# Nanobody substitutions at a tryptophan-bearing site on a CBM-cenC protein

A tryptophan on a β-strand, with its broad indole ring, was the most distinctive residue of the site examined on the target, a CBM-cenC domain-containing protein from Bacteroidaceae. The binder was a nanobody of 120 residues. Every structure and binding effect described here was computed rather than measured.

Target sequence: MKKEILAMMACGMMMTSAYAQEIKNGDFESGDLTSWNVWEKKDNKIVDAKKAHSGNYAVEVKVGMWQAVNISYETGAEYQISAYTKYSWGDKPNFRIEYYNPDSKKLEEIATAEVKKDRKNYNLTTVKFKLQENGFVYRFTAVPGSGNGGCFLLDDVKIEKVK

Starting nanobody: EVQLVESGGGLVQPGGSLTLSCAASGSLSDSNWVAWYRQAPGKKRELVAEINNRGSINYMDSVKGRFTISRDNAKNSVYLQMNSLRAEDTAVYYCAAVRSLSYGDDQFHWGQGTLVTVSS

Structure prediction before any mutation:
């Protein structure tokens, strides 16, 4: 990615954008959970194209799963993570954004968004968050539900800057 | 609770190599994600390399091809092999581990750090 930006500049095209952030294997087309972390020492099932939103694969989220991304602070910047979700069961399935706070030395929740309880259709679920002045490591977690668990299908997880 | 102790830091000339070790007092196999961070004076702590419990590995761009992270759960240890060291790699290096629990309260467990100085 860095080499492509430099190549564009060398061809007389000026790129003023910083690195684009990316959710690795956000479309699950690797056919597994490469780049994802799952709560405890558990796992989640990959489902095929009949159940996917797009492509060949999606994931059935029954255990919380997460990725971390590095985002350097920029005053006033906002990001969002969005994904297609198809609800199955459980109370309050949600997306959660945390950041590592180097002052408290803990992950701190800064945003959340609920997954729509729609068993018939995929819906776009979006969580927006502002960069924290002391932040660098941000964590996105897909949470299957509160208390007694839950389940939803997840596909096409993307991150983008929106301000 | 996991306690982490780094070792292997020191003074090295540019182009040299060091191996950092991170020994855990608890079972490292319970940690979903283990990483090396570094912090130079006056700079923010930055992720250098990470490895999850599925063997997925990520590196910051500036260390790709030079650094190698590895994880040995049987020895409760994480390693960072650093080759082709540059002055810009001078920092305190920290080991971190995350044990993910159901819902919400995972914590980063941090070591105390080991100093790496790359200087002529």
């Amino acid at each position: 990615m860095k080499k492509e930006i430099l190549a564009m500049m060398a061809c007389g095209m000026m790129m003023t954008s910083a690195y684009a952030q990316e959710i690795k294997n956000g479309d699950f087309e690797s056919g597994d959970l490469t780049s994802w972390n799952v709560w405890e020492k558990k796992d989640n099932k990959i489902v095929d194209a009949k159940k996917a939103h797009s492509g060949n694969y999606a994931v059935e989220v029954k255990v919380g799963m997460w990725q971390a991304v590095n985002i350097s602070y920029e005053t006033g910047a906002e990001y969002q993570i969005s994904a297609y979700t198809k609800y199955s069961w459980g109370d309050k399935p949600n997306f959660r954004i945390e950041y590592y706070n180097p002052d408290s030395k803990k992950l701190e929740e800064i945003a959340t968004a609920e997954v729509k309880k729609d068993r018939k259709n995929y819906n776009l679920t979006t969580v927006k968050f502002k960069l924290q002045e002391n932040g660098f490591v941000y964590r996105f977690t897909a949470v299957p539900g509160s208390g007694n668990g839950g389940c939803f299908l997840l596909d096409d997880v993307k991150i983008e800057k929106v301000k | 609770e996991v306690q982490l102790v780094e070792s292997g830091g020191g003074l090295v000339q540019p182009g040299g190599s060091l191996t950092l070790s991170c020994a855990a007092s608890g079972s490292l196999s319970d940690s979903n994600w283990v990483a090396w961070y570094r912090q130079a004076p006056g700079k923010k702590r930055e992720l250098v390399a990470e490895i999850n419990n599925r063997g997925s590995i990520n590196y910051m761009d500036s260390v790709k091809g030079r650094f190698t992270i590895s994880r040995d759960n049987a020895k409760n240890s994480v390693y960072l092999q650093m080759n082709s060291l540059r002055a810009e790699d001078t920092a305190v290096y920290y080991c971190a581990a995350v044990r993910s629990l159901s819902y919400g309260d995972d914590q980063f467990h941090w070591g105390q750090g080991t100093l790496v100085t790359v200087s002529s």

Residues were numbered sequentially along each chain, without an antibody numbering scheme. Each candidate was made from the best design so far, called the working design, and compared with it.

## The binder's three CDR loops

The starting nanobody could not be placed reliably on the target, so its residues had no assignable contacts. The first candidate changed Ser29 to Ile and Asn32 to Asp in CDR1, Ser56 to Ile in CDR2, and Leu101 to Lys in CDR3. As a result, predicted affinity decreased. The pose remained uncertain and offered no explanation.

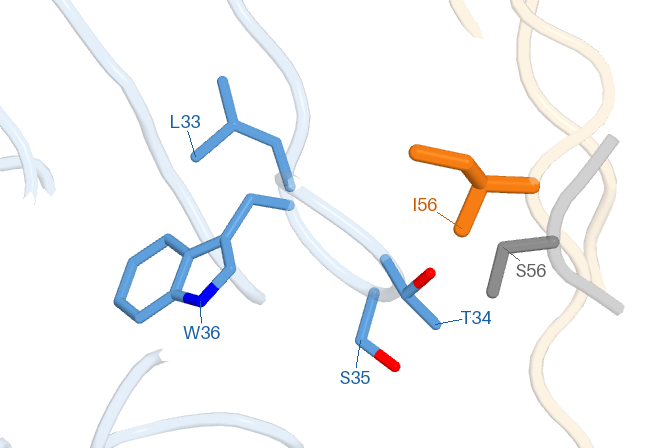
Binder Ser56 to Ile is shown with target Leu33 through Trp36, with the old side chain gray, the new one orange and target residues blue. The close-ups each come from a single predicted structure, whose polar contacts are dashed; the text goes by what most predictions agree on, which may be fewer bonds.

The next candidate changed binder Trp33 to Tyr, Arg54 to Trp, Gly104 to Tyr and Phe108 to Val, redistributing aromatic rings across all three loops. Computed affinity declined from that of the working design, again without a dependable pose.

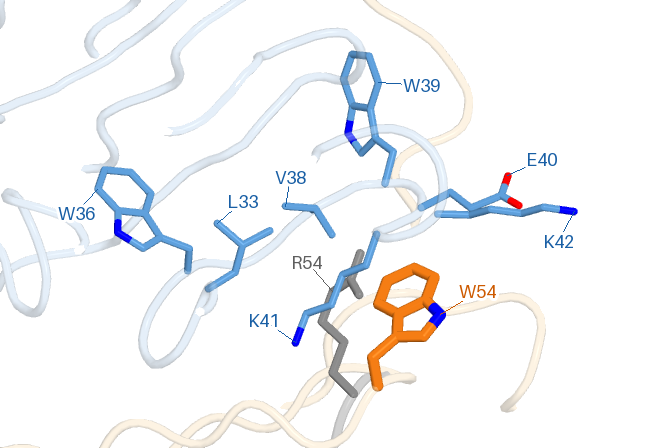
Binder Arg54 to Trp is shown with target Leu33, Trp36 and Val38 through Lys42.

Binder Ser29 to Glu and Asn32 to Ile in CDR1 were then combined with Ser102 to Tyr in CDR3. These substitutions weakened predicted binding. The added charge and bulk could not be related to any particular target surface.

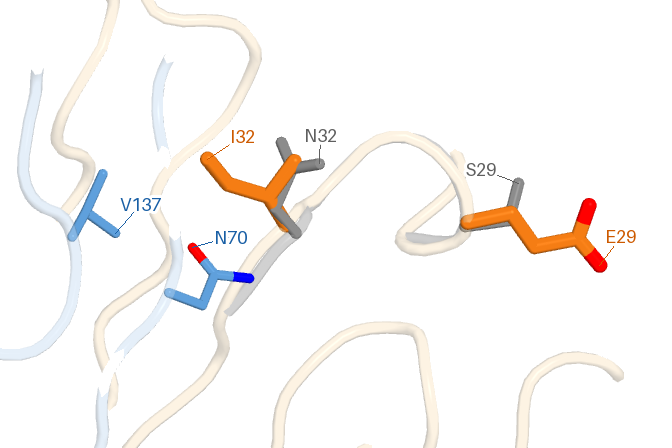
Binder Asn32 to Ile and Ser29 to Glu are shown with target Asn70 and Val137, with the old binder superposed on the new pose.

Introducing Asn58 to Gly in CDR2 and Phe108 to Ser in CDR3 decreased the binder's expected affinity. Both removed side-chain bulk, but without a settled pose the cause was unknown. The starting nanobody remained the working design.

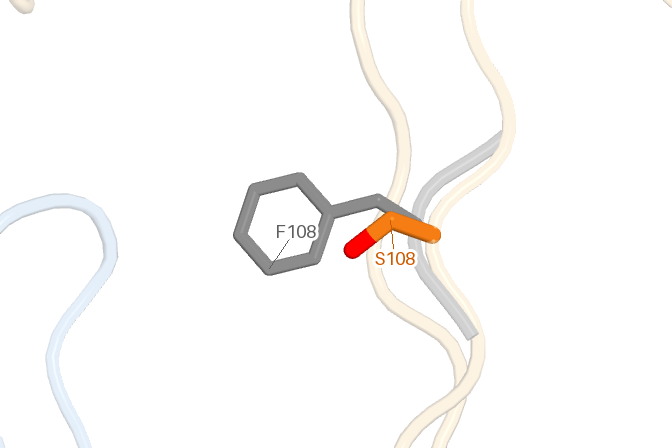
Binder Phe108 to Ser is shown with the old binder superposed on the new pose and no target residue near enough to draw.

Another candidate changed binder Trp33 to Gln in CDR1 and Asn53 to Asp in CDR2. For this variant, the predicted strength of binding grew greatly, and both substitutions were carried forward. A defined pose emerged, in which binder Gln33 rested against target Trp66 and binder Asp53 against target Lys41. A carboxylate may have suited the neighbourhood of that lysine, although no salt bridge was seen and neither substitution was tested alone.

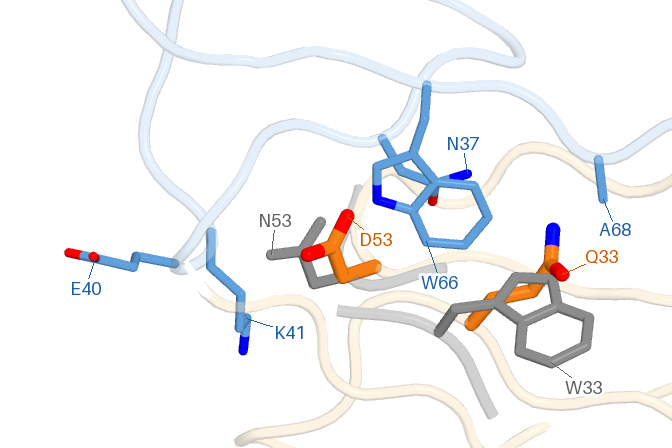
Binder Trp33 to Gln and Asn53 to Asp are shown with target Asn37, Glu40, Lys41, Trp66 and Ala68.

## The target's Trp39 loop and Tyr100 patch

Binder Asn52 to Leu was paired with Ser100 to Tyr. In CDR2, Asn52 had hydrogen-bonded to target Asn37 and the backbone of target Trp36. In CDR3, Ser100 had paired backbone to backbone with target Glu40, and had both touched and hydrogen-bonded to target Trp66. The mutant's modelled binding was greatly diminished, and its placement became uncertain. Leucine cannot make side-chain hydrogen bonds and tyrosine needs far more room than serine, so either could have disrupted this close polar fit.

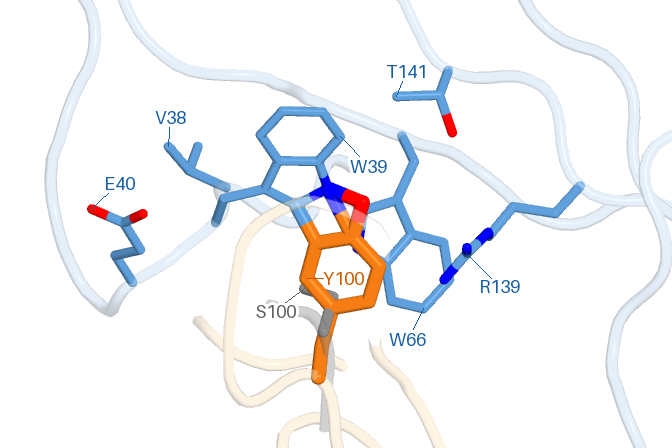
Binder Ser100 to Tyr is shown with target Val38, Trp39, Glu40, Trp66 and Arg139.

A candidate confined to CDR3 changed Ser100 to Asp, Leu101 to Arg and Phe108 to Leu. Binder Ser100 had engaged target Glu40 and Trp66, while Leu101 had only grazed target Trp39 and Glu40. Binder Phe108 had lain on a hydrophobic patch formed by target Tyr100, Leu107 and Val137. As a result of these substitutions, predicted affinity increased greatly, and the candidate became the working design.

Binder Asp100 lay against target Glu40 and hydrogen-bonded to the backbone there and at Lys41. Binder Arg101 rested on target Trp39, and binder Leu108 kept the hydrophobic patch. Elsewhere, binder Asn32, Asn58 and the Leu47 backbone gained hydrogen bonds to target Trp66, Ser35 and Asn70, respectively, while some packing was lost, including that of binder Asp53 on target Lys41. Aspartate readily accepts bonds from backbone amides and arginine associates well with indole rings, so a better fit to the loop was a plausible reason, though the gain belonged to the set as a whole.

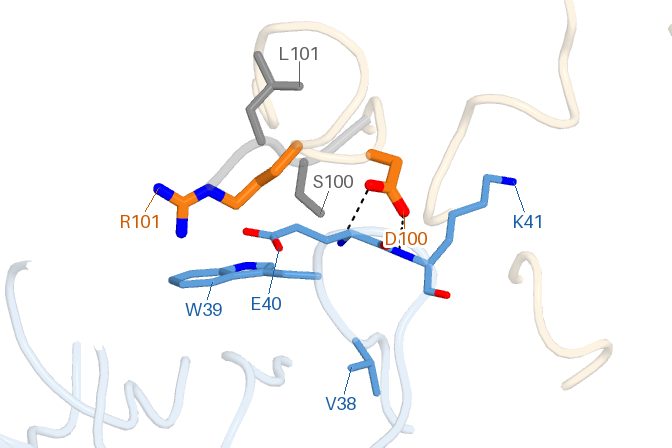
Binder Ser100 to Asp and Leu101 to Arg are shown with target Val38 through Lys41, with the old binder superposed on the new pose.

Binder Asp100 to Ile, Arg101 to Leu and Tyr103 to Arg followed. The outgoing aspartate had bonded to the target loop's backbone, the arginine had contacted target Trp39, and the tyrosine had leaned on target Lys41. Computed affinity showed a steep decline from the working design, and no reliable pose remained. Replacing polar groups at binder positions 100 and 101 with hydrocarbon may have released the loop, but the effect of position 103 could not be separated.

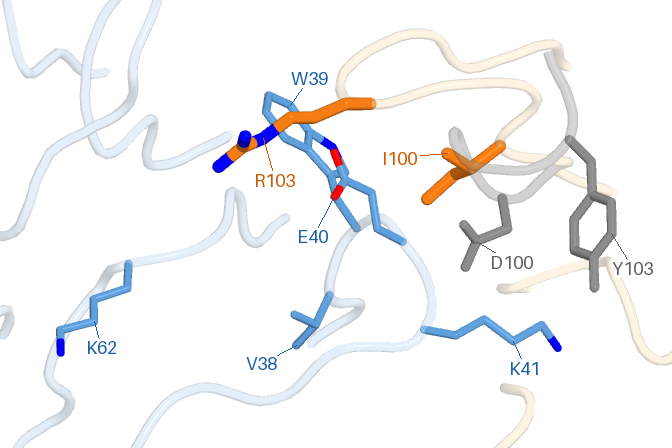
Binder Asp100 to Ile and Tyr103 to Arg are shown with target Val38 through Lys41 and Lys62, with the variant superposed on the earlier pose.

The next candidate changed binder Gln33 to Ile and Leu108 to Ile. The glutamine had touched target Trp66, and the leucine target Tyr100, Leu107 and Val137. The pair sharply weakened predicted binding and left the complex ill defined. Isoleucine branches next to the backbone, so its shape may have fitted poorly at either position despite the nonpolar surroundings.

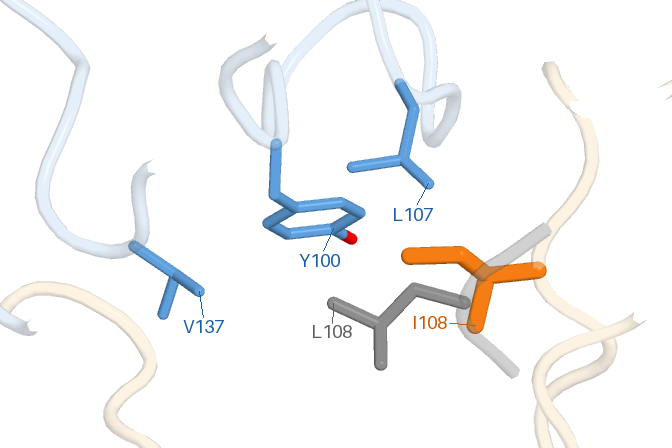
Binder Leu108 to Ile is shown with target Tyr100, Leu107 and Val137.

## The surface around target Ser35 and Trp66

Binder Asn58 to Asp was combined with Val98 to Ile. In CDR2, Asn58 had contacted target Lys24 and hydrogen-bonded to target Ser35, while Val98 in CDR3 had sat against target Trp66. Introducing these substitutions greatly decreased expected affinity. Both new residues kept the old contacts, so the local interactions did not explain the result. The losses lay elsewhere: binder Tyr37 and Asp100 no longer packed against target Val137 and Glu40, respectively, and the binder's Leu47 backbone lost its bond to target Asn70. This suggested that even conservative changes could shift how the whole nanobody sat.

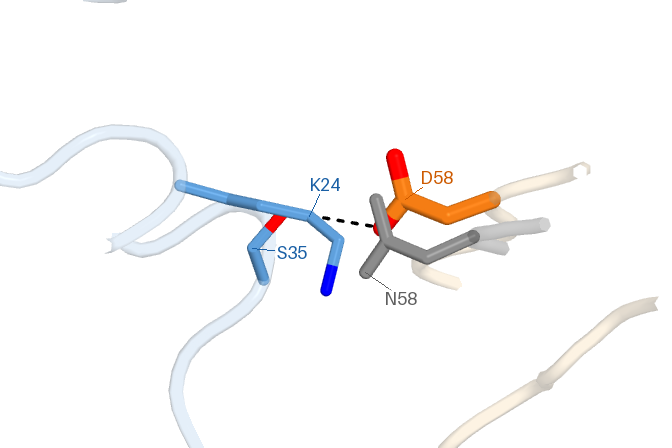
Binder Asn58 to Asp is shown with target Lys24 and Ser35.

In CDR3, Asp100 to Ser and Leu108 to Phe restored starting residues, alongside Arg101 to Pro. The outgoing aspartate had held the backbone of target Glu40 and Lys41, the leucine the hydrophobic patch, and the arginine target Trp39. For this variant, the modelled strength of binding shrank. Binder Ser100 bonded to target Trp39 and Glu40, and binder Phe108 covered the same patch, but the proline scarcely reached the loop. Hydrogen bonds to target Ser35, Asn70 and Arg139 disappeared, and binder Asp106 approached the like-charged target Glu98. These costs probably outweighed new packing by binder Asp53 and Tyr103.

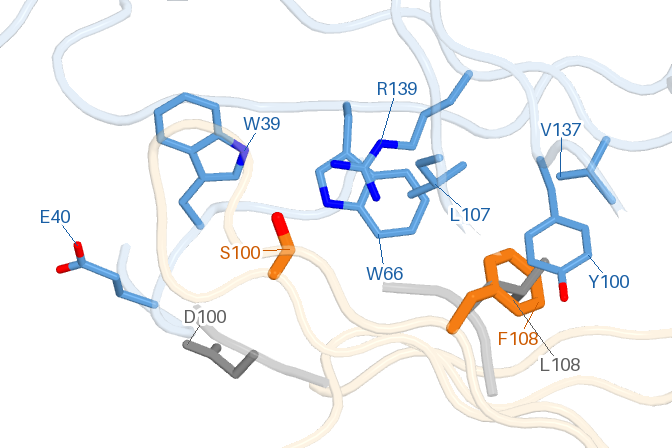
Binder Asp100 to Ser and Leu108 to Phe are shown with target Trp39, Glu40, Trp66, Tyr100, Leu107 and Val137.

Binder Gln33 to Trp was then paired with Asn58 to Thr. The glutamine had met target Trp66, and the asparagine target Lys24 and Ser35. Predicted binding of the mutant was greatly diminished, and it could not be positioned with confidence. The shorter, branched threonine may have been unable to stand in for asparagine, but this pair alone could not identify the cause.

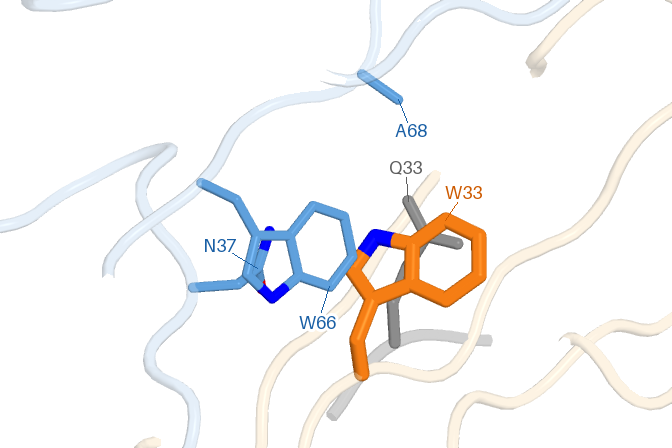
Binder Gln33 to Trp is shown with target Asn37, Trp66 and Ala68.

Another candidate combined binder Gln33 to Trp with Ser56 to Gly, Ser102 to Gly and Tyr103 to Arg. Besides the glutamine's contact with target Trp66, binder Ser56 had bonded to the backbone of target Ser35, Ser102 had brushed target Glu40, and Tyr103 had rested on target Lys41. As a result of the substitutions, predicted affinity increased, and all four entered the working design.

Binder Trp33 spread across target Asn37, Trp66 and Ala68. Binder Arg103 lay against target Trp39 and formed a salt bridge with target Glu40, while both glycines made only marginal contact. Binder Tyr37 gained a hydrogen bond to target Asn70, although binder Ser29 and Asn32 lost theirs to target Lys41 and Trp66. Broader packing and charge pairing were likely contributors, perhaps helped by the room the glycines left. Trp33 and Arg103 had each appeared in much poorer candidates, so their value apparently depended on the accompanying residues.

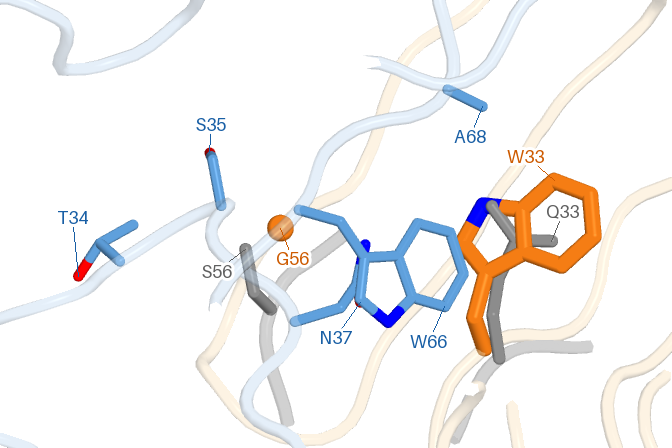
Binder Gln33 to Trp and Ser56 to Gly are shown with target Thr34, Ser35, Asn37, Trp66 and Ala68.

## The loop around target Glu40 and Asp43

Binder Glu50 to Tyr and Arg54 to Leu in CDR2 were combined with Arg101 to Lys and Gly102 to His in CDR3. Glu50 and Gly102 had made only glancing contacts. Arg54 had lain against target Leu33 and Val38, bonded to the backbone of target Glu40 and Lys41, and formed a salt bridge with target Asp43. Arg101 had run along target Trp39 through Lys41 and bonded to the backbone of target Val38 and Glu40. Computed affinity fell far below that of the working design, and the pose became unreliable. Loss of the arginines was a plausible cause, since leucine has no polar group and lysine keeps the charge without the flat, multiply bonding guanidinium. Added bulk at the other two positions may also have mattered.

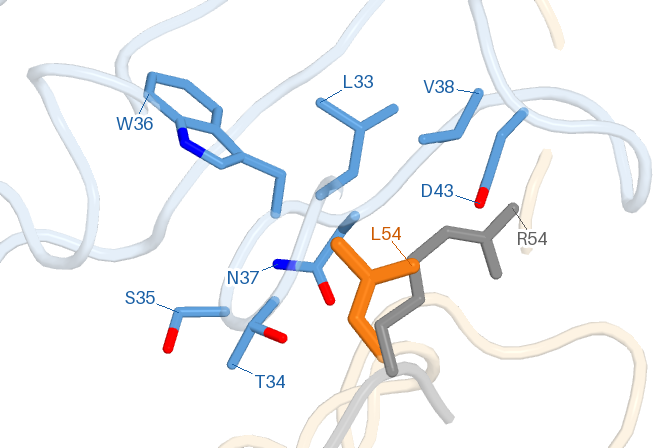
Binder Arg54 to Leu is shown with target Leu33 through Val38 and Asp43, with the variant superposed on the earlier pose.

The next candidate changed binder Arg54 to Ile, Gly56 to Asn and Arg103 to Met. The arginines had paired with target Asp43 and Glu40, respectively, and the glycine had skimmed target Thr34 and Ser35. These substitutions greatly weakened predicted binding, and no trustworthy pose was obtained. Neither hydrophobic replacement could keep a salt bridge, which may have accounted for the decline, though neither was tested alone.

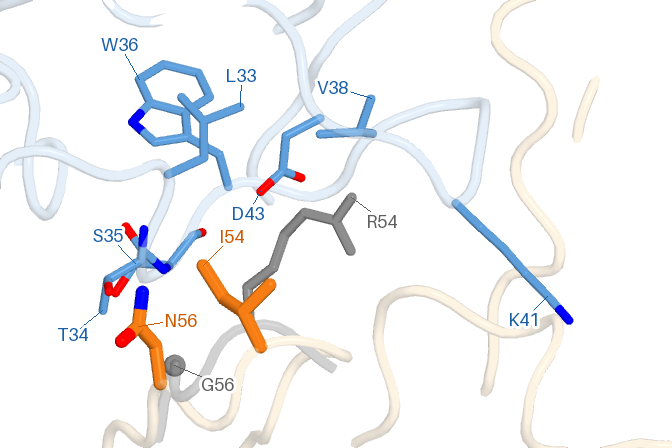
Binder Arg54 to Ile and Gly56 to Asn are shown with target Leu33 through Trp36, Val38, Lys41 and Asp43.

Binder Arg103 to Trp was paired with Gln107 to Ala in CDR3. The arginine had engaged target Trp39 and Glu40, whereas the glutamine had only skirted target Lys105, Lys106 and Leu107. Introducing the pair greatly decreased expected affinity and left the placement unresolved. Tryptophan offered packing surface but no charge to match the glutamate, a reasonable explanation that did not exclude an effect of the alanine.

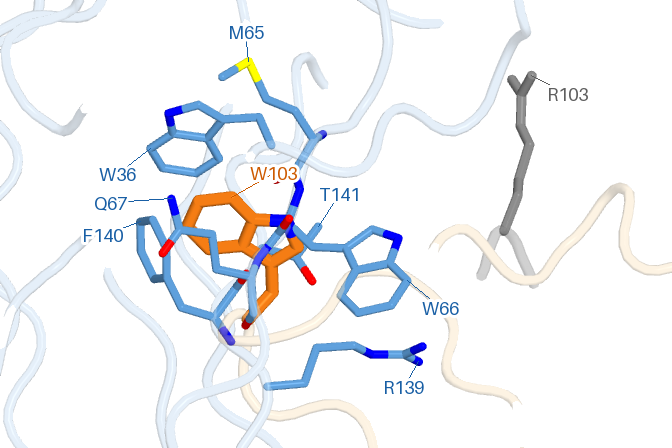
Binder Arg103 to Trp is shown with target Trp36, Met65 through Gln67 and Arg139 through Thr141.

## The whole interface

The best design overall was the candidate that combined Gln33 to Trp with the two glycines and Arg103. It differed from the start by Asn53 to Asp, Ser56 to Gly, Ser100 to Asp, Leu101 to Arg, Ser102 to Gly, Tyr103 to Arg and Phe108 to Leu, position 33 having returned to tryptophan. Its predicted binding was far stronger than that of the starting nanobody, and its interface was modelled with confidence.

Final nanobody: EVQLVESGGGLVQPGGSLTLSCAASGSLSDSNWVAWYRQAPGKKRELVAEINDRGGINYMDSVKGRFTISRDNAKNSVYLQMNSLRAEDTAVYYCAAVRDRGRGDDQLHWGQGTLVTVSS

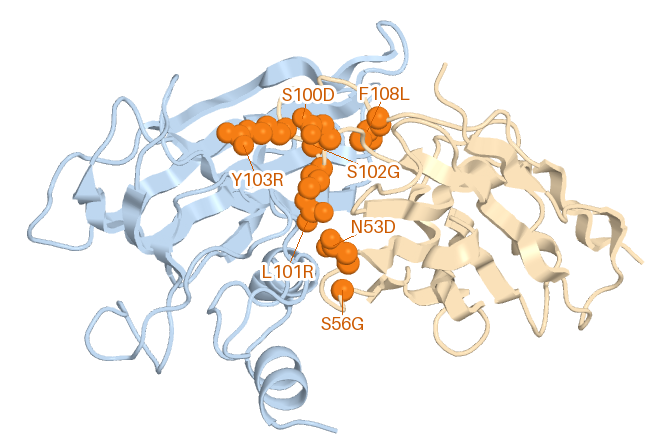
The final complex is shown with the target pale blue, the binder pale orange and side chains that differ from the start as orange spheres.

The predictions favored a binder that met the target's Trp36 to Asp43 loop with hydrogen bonds and positive charge. Binder Arg54 and Arg103 paired with target Asp43 and Glu40, while binder Asn32, Asn52, Arg54 and Arg101 bonded to the loop's backbone. Target Trp66 was covered by binder Trp33 and Val98, and binder Asn58 lay against target Lys24. The hydrophobic patch around target Tyr100 took binder Leu108 and framework Trp110, with binder Asp106 pairing with target Lys106 nearby. Framework Tyr37, Arg45 and Leu47 extended the interface over target Asn70 and Phe136.

The predictions disfavored candidates that replaced the loop-facing arginines with hydrophobic residues, placed a bulky side chain at binder position 100, exchanged Asn52 or Asn58, or put isoleucine at binder positions 33, 98 or 108. Because every candidate carried several substitutions, these preferences applied most securely to the combinations in which they were modelled.